# Shaping a nanobody against ribosomal protein bS6

Look first at a lone glutamate, a charged side chain set among the largely hydrophobic residues of a β-sheet. It belongs to our target, the bacterial small ribosomal subunit protein bS6, and our binder is a nanobody that lies across that sheet. Every structure and every effect on binding described here is a prediction from computation, not a measurement.

The target: MIIERRCRMHKYEAMVIVKPDLSDEDKKILFKQIDDAIVKNGGQITQSGVWAERRKLYFPIKKFMEGIYYLSAFTAPAAAVKEVRSIFRINENILRVLFTRMDN

The starting nanobody: EVQLVESGGGQVETGGSLRLSCQASGSIYGIFLMAWFRQRPGKEREFVATIISSDGETTYGSSVKGRFTISRDNAKSTVYLQMNSLKPEDTAVYYCYALSVRGDSWGQGTQVTVSS

Folding the sequences together gives this model.
């Protein structure tokens, strides 16, 4: 059965907050994994990059008081956001993922 | 950029209640979360409560859990802090906060004073 509502694309941004103590190499691998997860789930990335390299958290997450904020702008069906959120929540190096819808 | 305006502060007796409001305006699309912080006299600013824009998930500081409730009215772009069972140690300036693609936004603060 075709899920027709999944065909509509929306503009999203994801703010992915990651552990601040990763090596430069491990950060690059993680950022690629983040973008790849979005693309694998039907997203199309329009822009991505480090938004803040060491920024205080609004409250501590696991013992960390700071994190690296990685911002990815993309279009995707709404169902993809649920799947991508689930993938990110189990990653030990991701402290928090926040989504917002940009269109309208 | 996002502008935040708090209201509802004031003086109240121990055991009383207050409801703070924070209205967001300006570039309100792209807000990831909104929160309340407070600064007690002589102390650092501390986390009170947050609400995630995308799913409405809430988190509370341990000192206020069970007494304070954060909520949102999306139609008014307003976040509330319902404060019940107030204690003198809740006396502080309460700040509204938003995280967006443009960075942090803070309100000007509203004073809450809880008298014995």
């Amino acid at each position: 059965m075709i899920i027709e509502r999944r065909c509509r694309m929306h503009k999203y941004e994801a703010m992915v907050i990651v552990k601040p103590d990763l090596s430069d190499e491990d950060k690059k691998i993680l950022f690629k994994q983040i973008d790849d997860a979005i693309v694998k789930n039907g997203g199309q990335i329009t822009q991505s990059g480090v938004w803040a390299e060491r920024r205080k958290l609004y409250f501590p997450i696991k013992k960390f008081m700071e994190g690296i904020y990685y911002l990815s702008a993309f279009t995707a069906p709404a169902a993809a956001v649920k799947e991508v959120r689930s993938i990110f929540r189990i990653n030990e190096n991701i402290l928090r993922v926040l989504f917002t819808r940009m269109d309208n | 950029e996002v502008q935040l305006v708090e209201s509802g502060g004031g003086q109240v007796e121990t055991g009383g209640s207050l409801r703070l409001s924070c209205q967001a305006s300006g570039s309100i699309y792209g807000i990831f979360l909104m929160a309340w912080f407070r600064q007690r006299p002589g102390k650092e600013r501390e986390f009170v409560a947050t609400i995630i824009s995308s799913d409405g998930e809430t988190t509370y500081g341990s000192s206020v859990k069970g007494r304070f409730t954060i909520s949102r009215d999306n139609a008014k772009s307003t976040v509330y802090l319902q404060m019940n069972s107030l204690k003198p140690e809740d006396t502080a300036v309460y700040y509204c906060y938003a995280l967006s693609v443009r960075g942090d936004s803070w309100g000007q603060g509203t004073q809450v004073t809880v008298s014995s």

We number each chain sequentially, without an antibody scheme. That glutamate is the target's Glu13, and the nanobody's CDR1 covers the strands around it. CDR2 reaches a helical arginine, Arg89, while CDR3 meets the target's Trp51 and Arg55. Swaps are always in the nanobody, and each mutant is built on and compared with the best design so far, which we call the template.

## 1. I28L and I52A

Ile28, in CDR1, has no lasting contact with the target, while Ile52, in CDR2, rests on the target's Leu98. Scoring of the pair predicts better binding than the starting design, so this mutant becomes the template.

Leu28 also stays clear of the interface, and Ala52 only grazes the target's Arg96 and Leu98. The binder's Asp55 now leans on the target's Arg85, though its Val101 leaves Glu13. Perhaps a smaller residue lets CDR2 settle against the helix, but we cannot separate the two swaps.

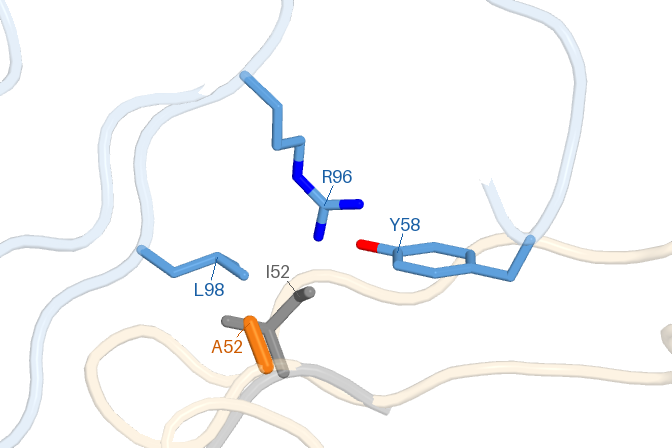
I52A near the target's Tyr58, Arg96 and Leu98, with the old side chain gray, the new one orange and target residues blue. Only one of the repeated predictions is pictured each time, with dashes for its possible hydrogen bonds; only those that persist from model to model count as bonds in the text.

## 2. F32M and S54A

Phe32, in CDR1, nestles among the target's Glu13, Ala14, Met15, Leu71, Leu98, Phe99 and Thr100. Ser54, in CDR2, hydrogen-bonds to the target's Arg85 and touches Phe99. This mutant is expected to bind far more weakly than the template, which we keep.

Met32 no longer reaches Ala14, Leu71 or Phe99, and Ala54 cannot make the hydrogen bond. A flexible chain probably fills this hollow less well than a flat ring, although either loss could contribute.

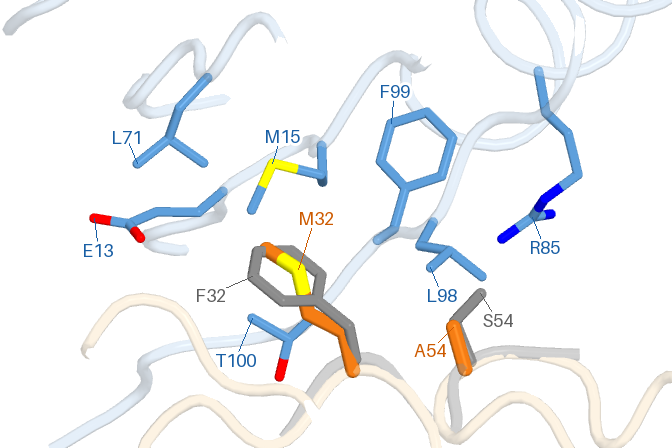
F32M and S54A with the target's Glu13, Met15, Leu71, Arg85, Leu98, Phe99 and Thr100.

## 3. L33F

Leu33, in CDR1, lies against the target's Tyr58 and Leu98. The model's verdict on L33F is essentially unaltered binding, and the template stays.

Phe33 keeps Leu98 but gives up Tyr58. In these surroundings, the larger hydrophobic side chain seems to fit without adding anything.

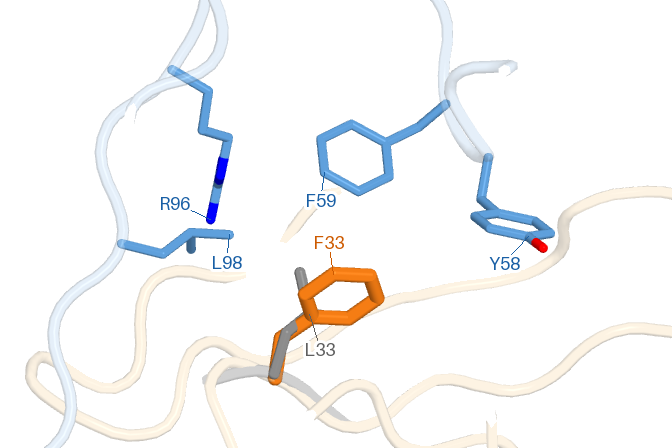
L33F beside the target's Tyr58, Phe59, Arg96 and Leu98.

## 4. V101H

Val101, in CDR3, touches the target's Leu71 and hydrogen-bonds through its backbone to Trp51. If V101H is made, predicted binding is better, and we carry the swap forward.

His101 keeps the backbone bond and trades Leu71 for Glu13, which it both presses against and hydrogen-bonds. A carboxylate is costly to cover without a polar partner, and histidine plausibly supplies one where valine cannot.

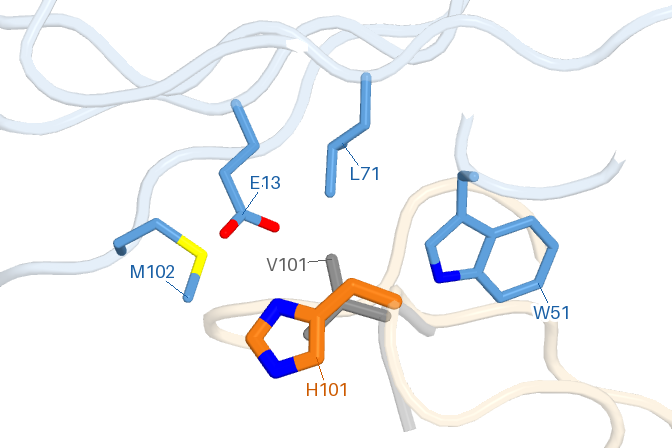
V101H with the target's Glu13, Trp51, Leu71 and Met102.

## 5. L33F, T50A and S100T

Leu33 still lies on the target's Tyr58 and Leu98. Thr50, in CDR2, brushes the target's Phe59 and Arg96, and Ser100, in CDR3, brushes Trp51. With these three swaps, the complex is expected to form more readily, and all three enter the template.

This time Phe33 holds both Tyr58 and Leu98, and the binder's framework Phe47 regains a contact with Tyr58. Ala50 makes no lasting contact, and the binder's Thr100 remains marginal. Trimming position 50 may make room for the ring that was neutral on its own, but no swap here can claim the gain alone.

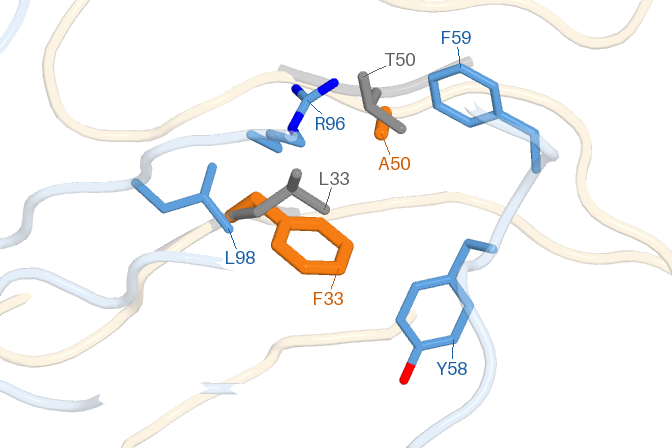
L33F and T50A near the target's Tyr58, Phe59, Arg96 and Leu98.

## 6. L99P and T100N

In CDR3, Leu99 skims the target's Trp51, Arg55 and Tyr69, and its neighbour Thr100 skims Trp51. Scoring places this mutant's predicted binding far below the template's, so we drop it.

No reliable binding arrangement emerges, and such light contacts hardly explain that. Proline restricts the backbone and removes an amide hydrogen, so it may distort CDR3, though the asparagine could share the blame.

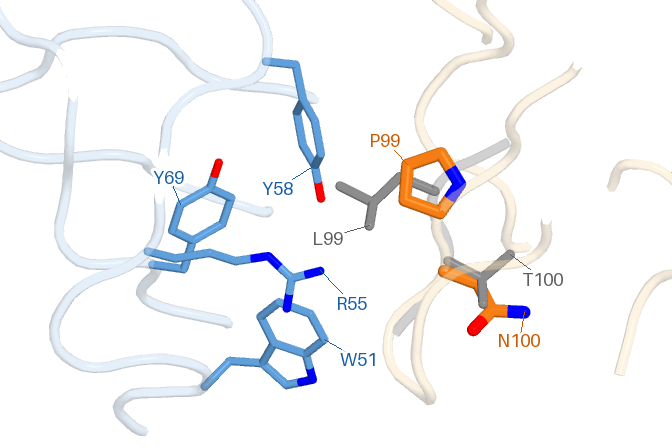
L99P and T100N with the target's Trp51, Arg55, Tyr58 and Tyr69.

## 7. G30F, I31N and T59W

In CDR1, Gly30 and Ile31 both hydrogen-bond through their backbones to the target's Thr100, and Gly30 also pairs with the backbone of Arg101. Thr59, in CDR2, sits on the target's Phe59. This mutant is predicted to bind more weakly, and the template stands.

Phe30 turns to the target's Met102, Asn31 makes only glancing contact, and those backbone bonds disappear. The binder's Tyr29 gains a backbone bond to Arg101 but stops packing against Arg101, Asp103 and Asn104. Trp59 adds the target's Arg96 to its contacts, apparently too little to offset a displaced CDR1.

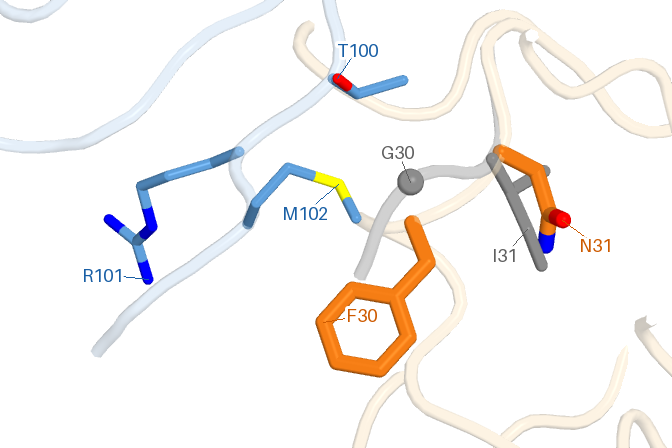
G30F and I31N beside the target's Thr100, Arg101 and Met102.

## 8. S54E

Ser54 hydrogen-bonds to the target's Arg85 and touches Phe99. For S54E the model reports about the same binding, so we stay with serine.

Glu54 makes a salt bridge to Arg85, keeps Phe99 and reaches the target's Val81. Why no gain? The binder's Asp55 already pairs with that arginine, and a second charge may earn only what it costs to strip of water.

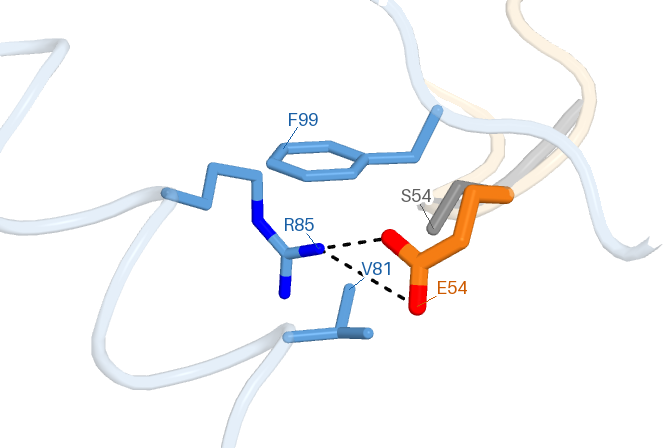
S54E with the target's Val81, Arg85 and Phe99.

## 9. F32V and T59I

Phe32 fills the hollow around the target's Met15, Leu71 and Leu98, and Thr59 sits on the target's Phe59. If both swaps are made, modelled binding is far poorer, and we keep neither.

The nanobody finds no dependable position on the target. Valine is hydrophobic but short, and probably leaves much of the hollow empty, although we cannot rule out an effect of Ile59.

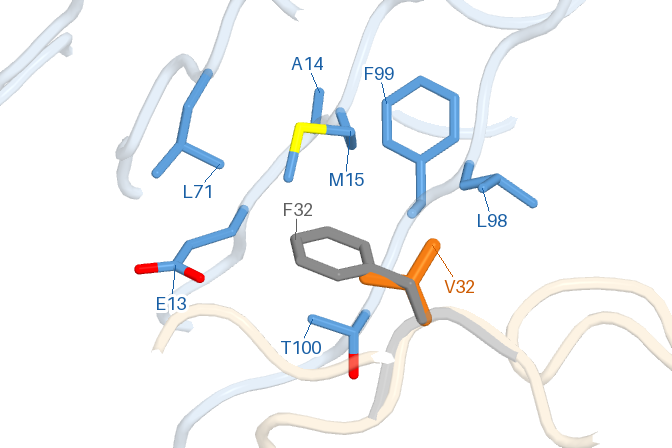
F32V, laid onto the earlier design's pose, with the target's Glu13, Ala14, Met15, Leu71, Leu98, Phe99 and Thr100.

## 10. I31Y and H101K

Ile31 offers its backbone to the target's Thr100, while His101 bonds to Glu13 and Trp51. With these swaps, the complex is predicted to form less readily, and the template is unchanged.

Locally things look fine: Tyr31 keeps its backbone bond, and Lys101 keeps Trp51, touches Leu71 and forms a salt bridge with Glu13. But the binder's Tyr29 loses the target's Arg101 and Asp103, and Gly30 loses its bond to Arg101. The bulky tyrosine may nudge CDR1, or lysine may be harder to bury than histidine.

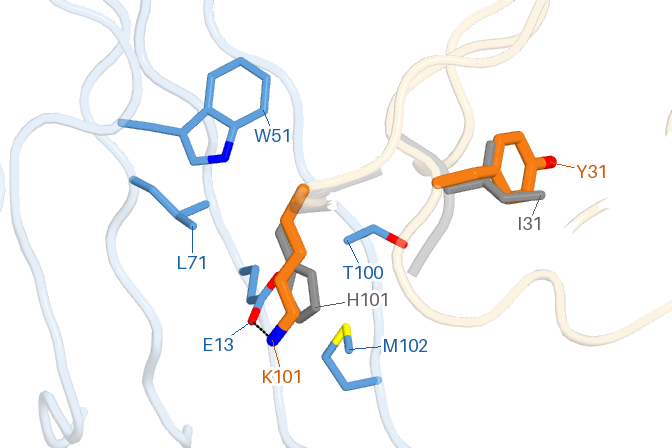
H101K and I31Y with the target's Glu13, Trp51, Leu71, Thr100 and Met102.

## 11. Y29H and F32Y

Tyr29, in CDR1, lies along the target's tail at Arg101, Asp103 and Asn104, and Phe32 occupies its hollow in the sheet. Scoring puts this pair below the template in predicted binding, and we set it aside.

His29 touches only the target's Met102. Tyr32 gains a hydrogen bond to Glu13 but loses Ala14, Leu71 and Phe99. The hydroxyl may shift the ring out of its seat, though the lost grip on the tail could matter as much.

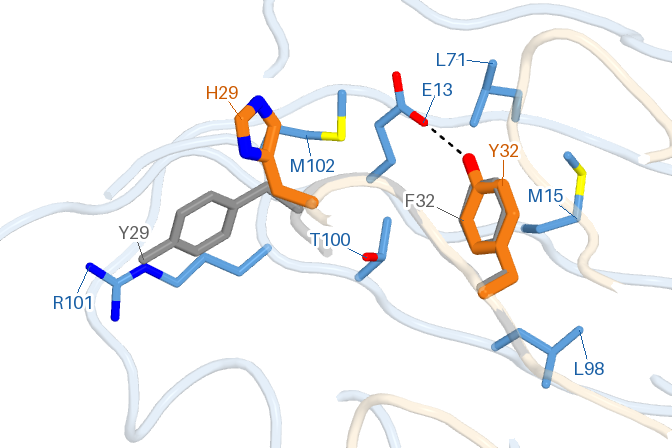
F32Y and Y29H with the target's Glu13, Met15, Leu71, Leu98, Thr100, Arg101 and Met102.

## 12. G30R

Gly30 makes backbone hydrogen bonds to the target's Thr100 and Arg101. The G30R mutant is expected to bind far more weakly, so glycine stays.

Arg30 rests on the target's Met102, both bonds vanish, and the binder's Tyr29 comes off the tail. Here a single swap reproduces much of the disruption seen with Phe30. The loop probably needs glycine's small size or backbone freedom to lie close to the strand.

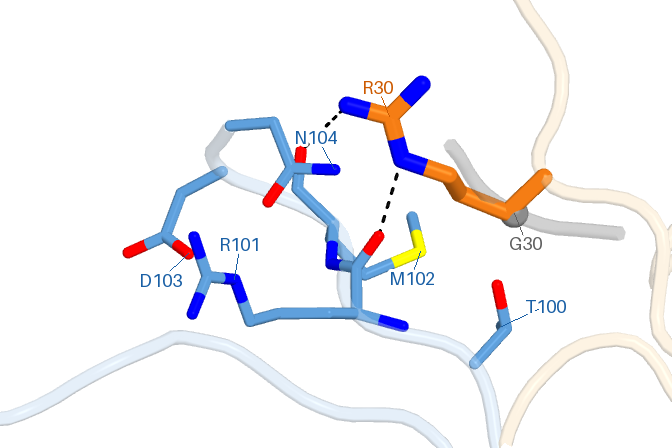
G30R beside the target's Thr100, Arg101, Met102, Asp103 and Asn104.

## 13. G30L, I31T and F32V

These consecutive CDR1 residues supply the backbone bonds to the target's Thr100 and Arg101, along with the ring in the hollow. The model indicates severely impaired binding, and we retain the template.

No trustworthy complex is found. A side chain at position 30 and a small residue at 32 both echo earlier losses, but we cannot apportion the effect among the three swaps.

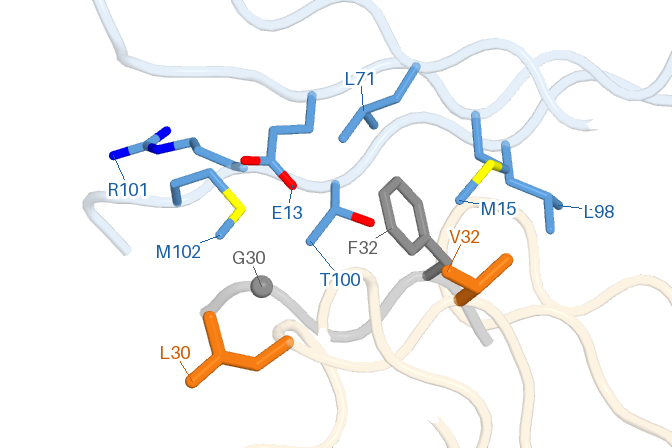
F32V and G30L with the target's Glu13, Met15, Leu71, Leu98, Thr100, Arg101 and Met102.

## 14. F32K, D55Y and T100I

Phe32 sits in the hollow, Asp55 in CDR2 forms salt bridges with the target's Arg85 and Arg89, and the binder's Thr100 grazes Trp51. If these swaps are made, binding is expected to be far poorer, and none is kept.

Again the modelling settles on no convincing arrangement. Lysine would bring a charge into a mostly greasy hollow, even with Glu13 nearby, and tyrosine cannot replace the salt bridges. Either could be enough.

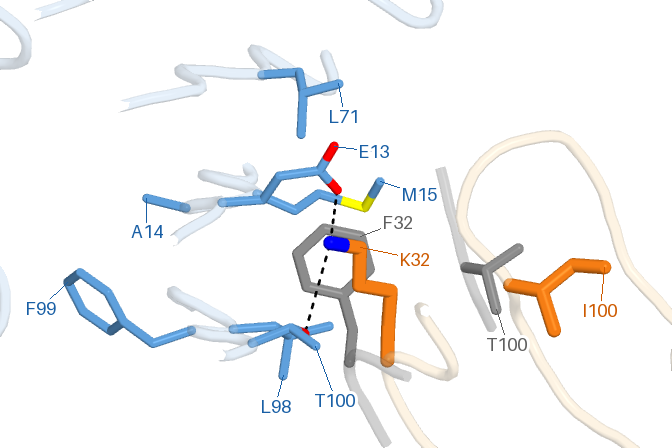
F32K and T100I with the target's Glu13, Ala14, Met15, Leu71, Leu98, Phe99 and Thr100.

## 15. F33L, A52I and H101V

These swaps restore three starting residues. In the template, Phe33 covers the target's Tyr58 and Leu98, Ala52 grazes Leu98, and His101 bonds to Glu13 and Trp51. With all three reverted, the complex is predicted to form much less readily, so the template holds.

Leu33 keeps both partners and Ile52 rests on Leu98, but Val101 leaves Glu13. The binder's Phe32 also loses the target's Ala14 and Leu71, and Tyr29 loses Arg101. The replaced residues may together help seat CDR1.

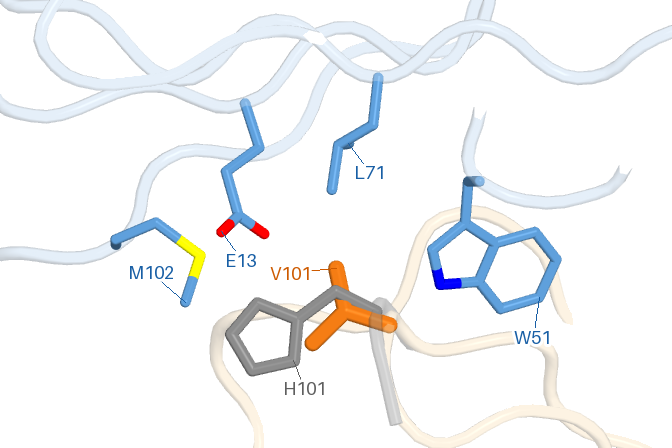
H101V, one of this mutant's swaps, with the target's Glu13, Trp51, Leu71 and Met102.

## 16. H101V

Now only His101 changes, the residue that bonds to the target's Glu13 and Trp51. Scoring places H101V below the template in predicted binding, and histidine stays.

Val101 keeps the Trp51 bond and touches Leu71, which the binder's Phe32 loses, but offers Glu13 nothing. This supports the value of the histidine's hydrogen bond. The drop is smaller than in the triple reversion, suggesting that position 33, position 52 or both also count.

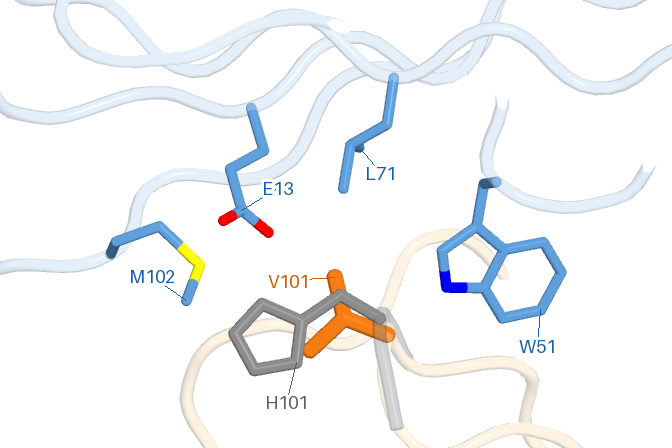
H101V alone, with the target's Glu13, Trp51, Leu71 and Met102.

## 17. L99R

Leu99 only skims the target's Trp51, Arg55 and Tyr69. The L99R mutant is predicted to bind far more weakly, and we keep leucine.

No credible pose remains, which the sparse contacts do not explain. Arginine might be repelled by the target's Arg55, but uncharged proline also fared badly here in a double mutant, so leucine may be supporting the shape of CDR3.

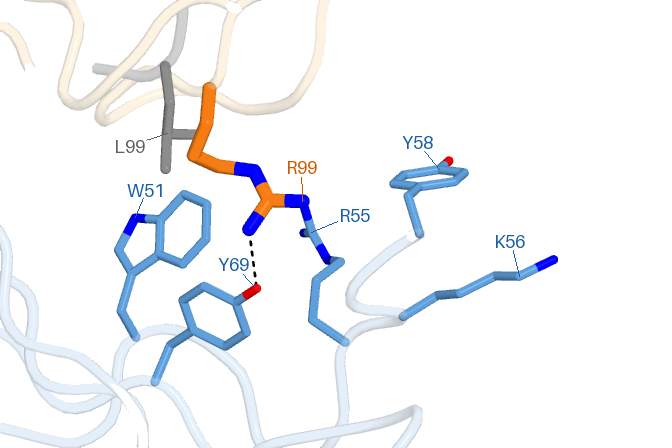
L99R with the target's Trp51, Arg55, Lys56, Tyr58 and Tyr69.

## What bS6 asks of a binder

Our best design is mutant 5, carrying I28L, L33F, T50A, I52A, S100T and V101H. It is predicted to bind far better than the starting nanobody, with a confidently modelled interface.

Its sequence: EVQLVESGGGQVETGGSLRLSCQASGSLYGIFFMAWFRQRPGKEREFVAAIASSDGETTYGSSVKGRFTISRDNAKSTVYLQMNSLKPEDTAVYYCYALTHRGDSWGQGTQVTVSS

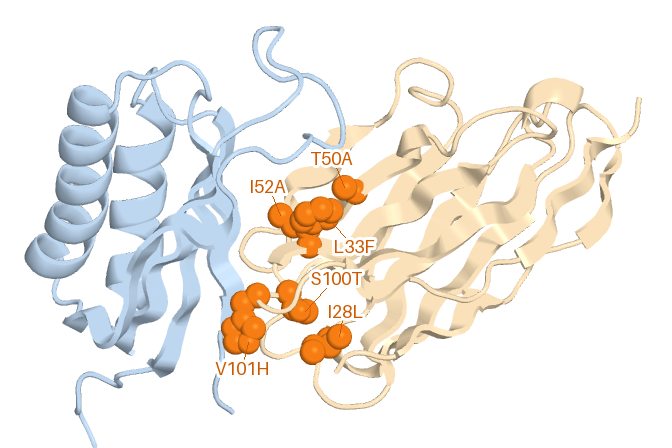
The whole final complex, with the target pale blue, the binder pale orange and side chains that differ from the start as orange spheres.

The predictions favor a CDR1 that hugs the target's strand, with Tyr29 along the tail, Gly30 and Ile31 making backbone bonds, and Phe32 filling the hollow. Every mutant that replaces Phe32 fares worse, though each carries other swaps too. For the target's Glu13, they favor histidine at binder position 101, which gives a hydrogen bond that valine cannot.

The target's Tyr58 gathers aromatic partners in the binder's Phe33, Phe37, Phe47 and Tyr97, and Phe33 does well in the company of alanines at 50 and 52. The target's arginines are met by acids, with the binder's Asp55 and Glu57 facing the helix and its Asp104 facing Arg55. Another acid at position 54 brings no predicted gain.

Finally, the predictions advise against a bulky side chain at binder position 30, a smaller or more polar one at 32, and arginine or probably proline at 99. A new salt bridge or hydrogen bond appears to be worth little here if CDR1 loses its seat.